Changing a nanobody against Cas2

The target was the CRISPR-associated protein Cas2 from unclassified Gammaproteobacteria, possibly just one domain of it.

Target sequence: MKYAVVINLDYSSHPQALLGRLWQDIKHGMEEAGFARDGRCFTIQLPREQACALARSVMEQLAAQSEYHAHHIHSYLKDFYGYDVSATTNLLVAPLDGIVVRQERED

Starting nanobody, numbered sequentially along the chain: QVQLQESGGGLVQPGGSLTLSCAASGYISRFRIMGWFRQAPGKENEGVAAILAALGSTTYADSVKGRFTISRDNAKDTVYLRMNSLKPEDTAIYYCASFNVREAFSGNIKYWGQGTQVTVSS

Every structure and binding outcome here was predicted by computation, and none was measured.

With Y27W in CDR1 and Y102R's reverse, R102Y, in CDR3 installed, the nanobody was predicted to be a far superior binder. Y27 had made no steady contact, whereas W27 lay against the target's helical residues G29, Q61 and L62, and nearby Q65. The binder's I28 and F31 also settled against target E32. Meanwhile, Y102 gave up the arginine's contacts with target G34 and A36. The broad tryptophan ring was the likelier source of the gain, though the changes were not separated. Both were carried forward.

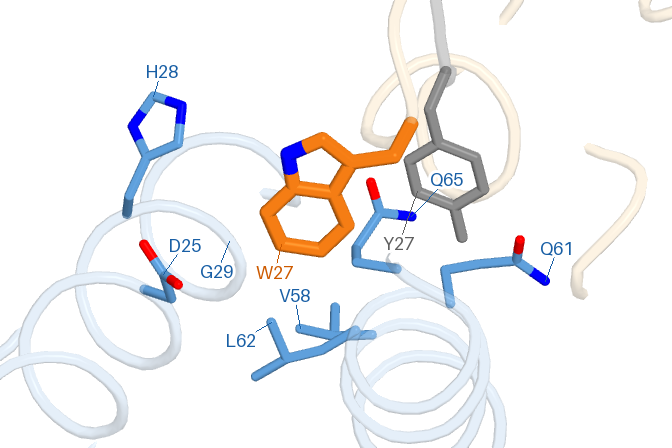
Y27W near target G29, Q61, L62 and Q65, with the old binder laid onto the new pose, the old side chain gray, the new one orange and target residues blue. These views use one predicted model apiece and draw its polar contacts as dashes; the text counts only contacts that most of the models share.

Swapping in R30K in CDR1 and Y111L in CDR3 left a weaker predicted binder. R30 had rested on target Q61, but lysine only grazed Q61 and S57. Leucine lost the tyrosine's faint touch on target E32, and the binder's W27 came away from G29, Q61 and L62. Neither change was kept.

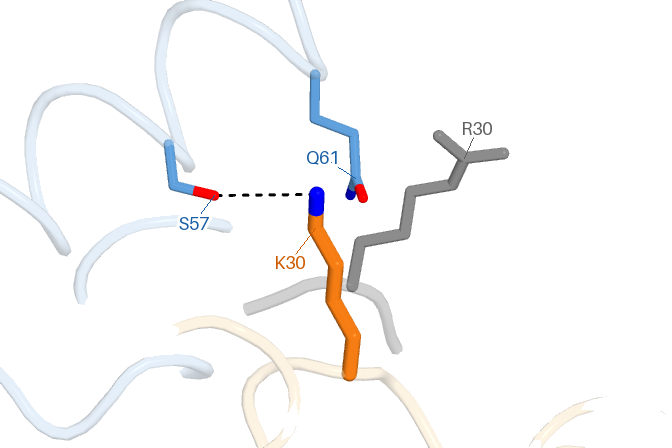
R30K beside target S57 and Q61.

When R30K alone was introduced into the running best, predicted binding declined sharply. Again lysine scarcely reached target Q61, and W27 lost the same contacts. Since the positive charge was preserved, arginine's reach and flat, hydrogen-bonding tip probably mattered. The contacts did not explain why adding Y111L had softened the loss.

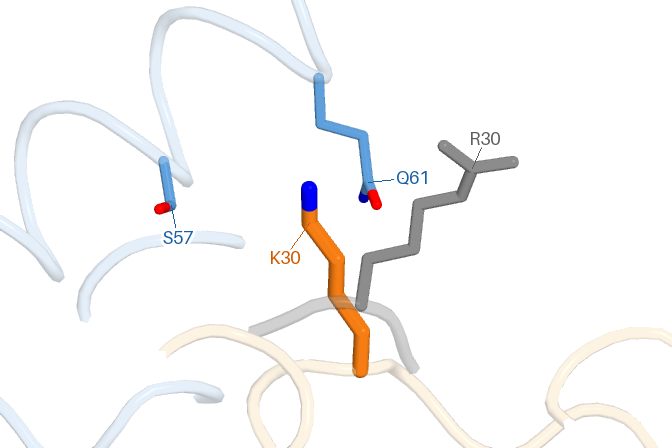
R30K on its own, with target S57 and Q61.

The variant carrying W27Y and R30P was expected to associate with the target far less readily. Both new side chains merely brushed target Q61, and the binder's I28 and F31 left E32. A smaller ring and a backbone-constraining proline could each have unsettled CDR1.

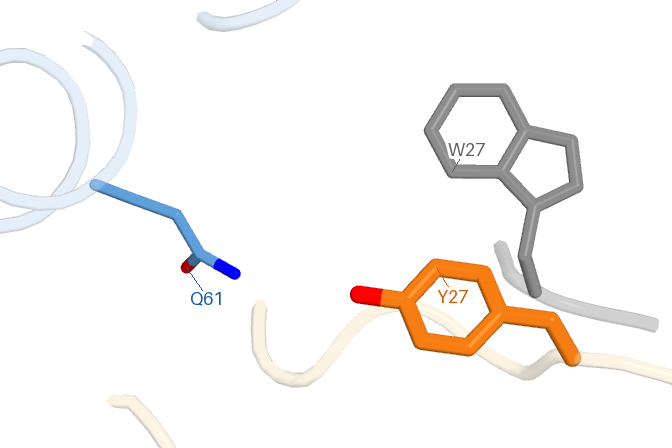
W27Y near target Q61, with the old binder laid onto the new pose.

With Y111T installed, the nanobody was modelled as a far inferior binder. Tyrosine had only skimmed target E32, and threonine made no steady contact. Yet the pose shifted, and W27 lost target G29, Q61 and L62. Position 111 may have helped support the binding loops, a job for which a short, branched side chain could be poorly suited.

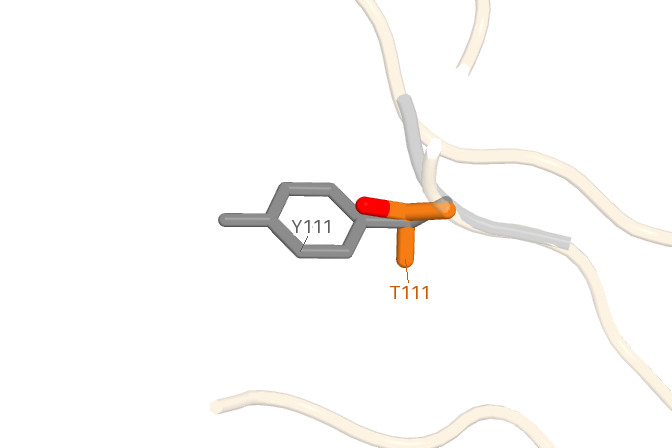
Y111T, with the old binder laid onto the new pose and no target residue close enough to draw.

Swapping in L52W in CDR2 left a much weaker predicted binder. L52 had no steady contact with the target, and the tryptophan variant had no reliable pose. The larger ring may have been hard to accommodate in this design, but no contacts could confirm that.

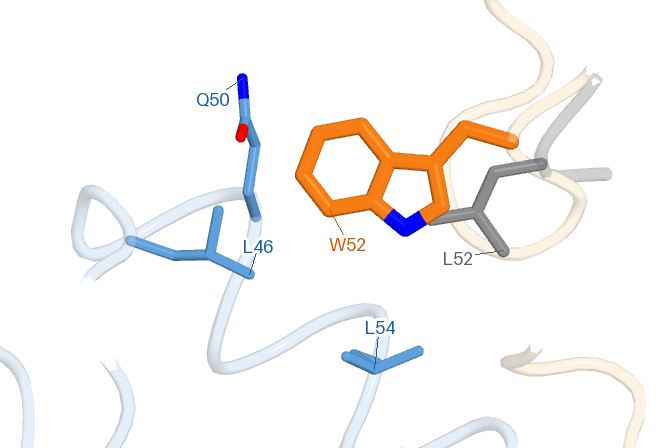
L52W near target L46, Q50 and L54, with the variant laid onto the earlier design's pose.

When R30G was introduced, computed binding fell steeply, and the nanobody could not be placed with confidence. Glycine removed the side chain that had leaned on target Q61, and probably made CDR1 more flexible too.

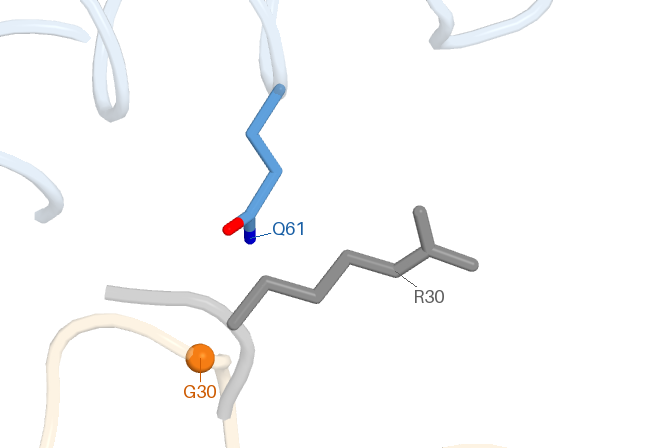
R30G beside target Q61.

The variant with L55N in CDR2 and K110L in CDR3 was predicted to bind far less readily, and its pose was uncertain. L55 had covered Q50, A53 and L54 on a target helix, a largely nonpolar patch ill suited to asparagine. K110 had formed a salt bridge with target E32, which leucine could not do. Either loss might have been responsible.

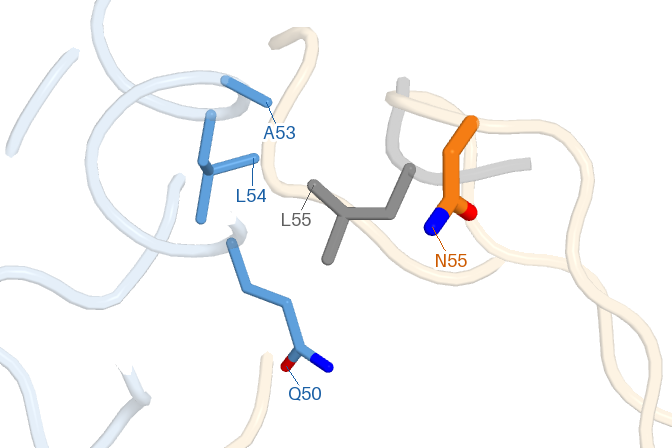
L55N near target Q50, A53 and L54, with the variant laid onto the earlier design's pose.

With I28M installed in CDR1, the nanobody was a far poorer binder by prediction. Isoleucine had packed against target E32, while methionine yielded no dependable pose. Both are hydrophobic, so isoleucine's compact, branched shape was probably what suited the site.

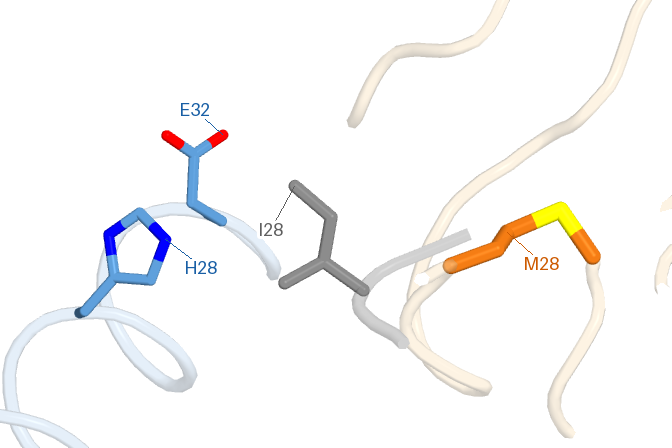
I28M near target H28 and E32, with the variant laid onto the earlier design's pose.

Swapping in I28F and L55I left the nanobody much weaker in the model. I55 kept the leucine's contacts with target Q50, A53 and L54. F28, however, lost its hold on E32, and neighboring W27 lifted off G29, Q61 and L62. This pointed toward the bulky phenylalanine, without clearing L55I.

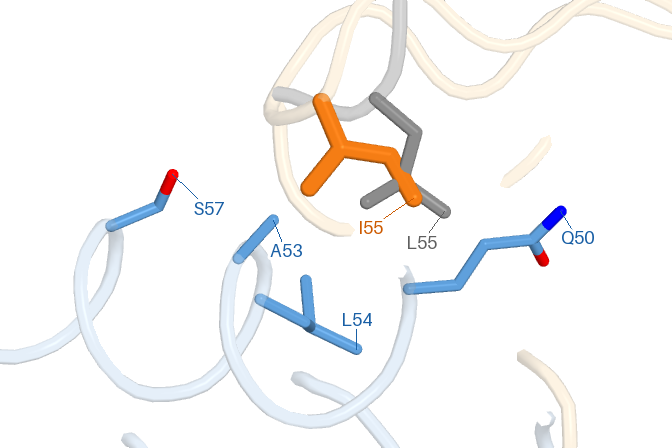
L55I against target Q50, A53, L54 and S57.

When R30L was introduced, predicted binding dropped sharply, with no trustworthy pose. Leucine offered nonpolar bulk but lacked the length and polar tip of the arginine that had met target Q61. As with lysine and glycine, the result suggested a need for arginine in particular.

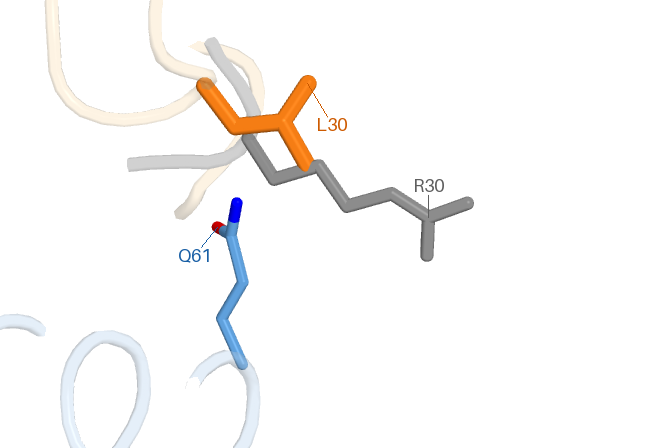
R30L beside target Q61.

The variant with S57L in CDR2 and Y102R in CDR3 was expected to bind more readily than the running best. The binder's S57 had made no steady contact, and leucine there lightly touched target Q50. Restoring arginine at 102 recovered packing on G34 in a target loop, where a missing side chain may have let it approach closely. The gain could not be divided between the changes, and both were carried forward.

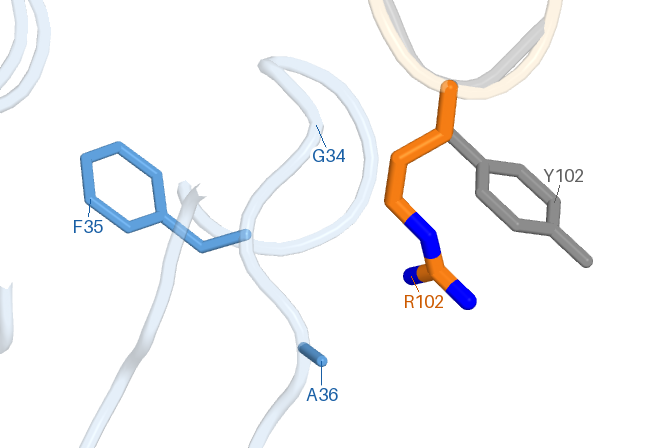
Y102R beside target G34, F35 and A36.

With W27L and L55V installed, the nanobody was predicted to be far inferior, and no convincing pose emerged. Both changes shrank a hydrophobic side chain, one from the target patch around Q61 and L62, the other from that around A53 and L54. Poorer coverage of either could have explained the loss.

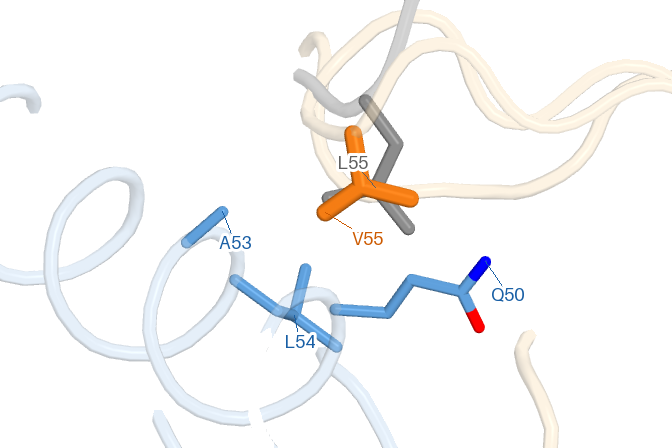
L55V near target Q50, A53 and L54.

Swapping in W27H alone left a much weaker predicted binder. Histidine held none of the tryptophan's contacts, and the damage spread along CDR1: I28 lost target E32, R30 lost Q61, and F31 lost G29. The smaller, more polar ring apparently could not anchor the loop.

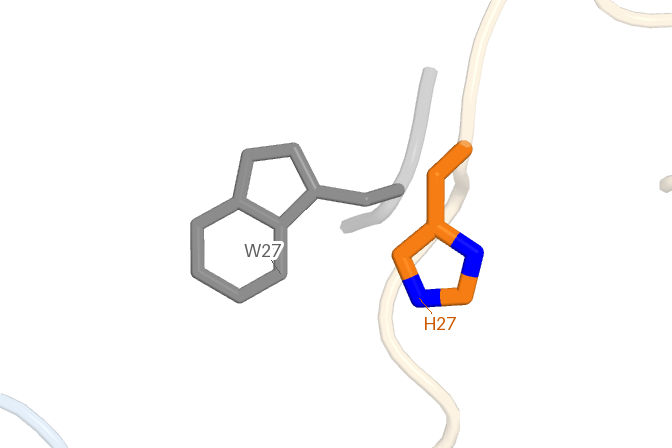
W27H, with the old binder laid onto the new pose and no target residue near enough to draw.

When L52W was introduced into the running best, now carrying L57 and R102, predicted binding improved. Where leucine had made no steady contact, tryptophan reached the target's hydrophobic L46 and L54, and the binder's Y111 gained a hydrogen bond to E32. The same change had been strongly disfavored alongside the binder's S57 and Y102, so its value apparently depended on one or both of those positions, though the contacts did not show how. It was carried forward.

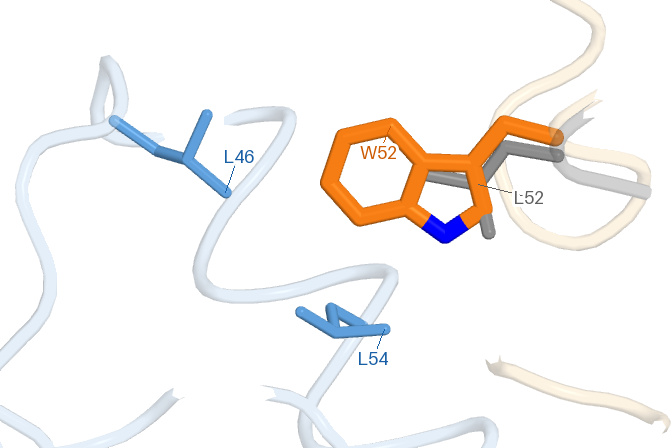
L52W against target L46 and L54.

The variant with W27L in CDR1 and N100Q in CDR3 was predicted to associate far less readily, and its placement was unreliable. N100 had hydrogen-bonded to the backbone of target E32 and nestled against A33 and G34. Glutamine's extra length might have spoiled that fit, but the large ring at 27 was gone too, so neither change could be singled out.

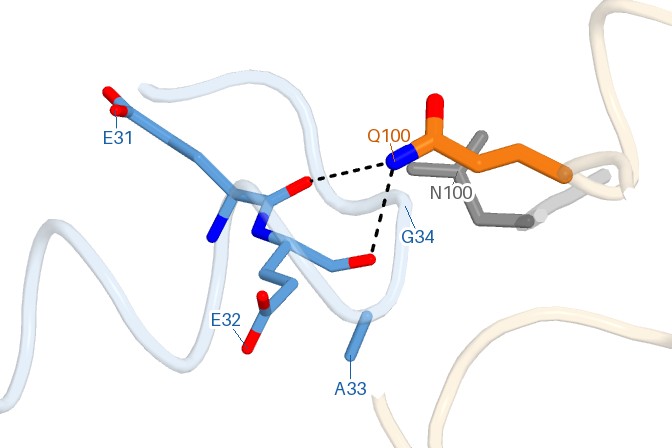
N100Q near target E31, E32, A33 and G34.

The best design overall therefore carried Y27W, L52W and S57L, with position 102 back at its original arginine. It was predicted to bind far better than the start, through a confidently modelled interface.

Its sequence was: QVQLQESGGGLVQPGGSLTLSCAASGWISRFRIMGWFRQAPGKENEGVAAIWAALGLTTYADSVKGRFTISRDNAKDTVYLRMNSLKPEDTAIYYCASFNVREAFSGNIKYWGQGTQVTVSS

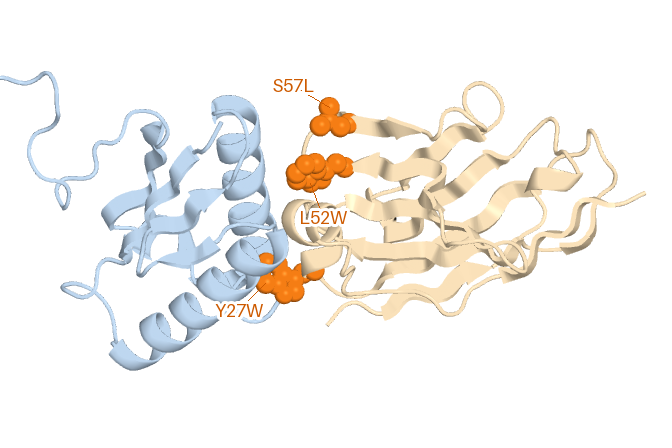
The whole final complex, with the target pale blue, the binder pale orange and the side chains that differ from the start as orange spheres.

So what did this target want? In CDR1, the predictions favored a large aromatic, W27, over target G29, Q61, L62 and Q65, a branched I28 against E32, and R30 hydrogen-bonding to Q61. F31, never changed, lay across target A33, V58 and their neighbors. In CDR2, they favored hydrophobic coverage of target L46, A53 and L54 by W52 and L55, with W52 succeeding only in the design that also held L57 and R102.

Around target E32, the favored design supplied positive charges and hydrogen-bond donors: salt bridges from the binder's R32 and K110, a hydrogen bond from Y111, and another from N100 to the backbone, although its own E103 left a like charge nearby. The binder's V101 and R102 rested on target I44 and G34, respectively.

The predictions argued against smaller side chains at 27, every replacement tried at 28 and 30, and threonine at 111. Changes at 55, 100 and 110 also fared badly, but only in pairs, so those warnings were less certain. Above all, they favored keeping CDR1 seated on the target's helices, since even a mild change such as arginine to lysine could dislodge W27.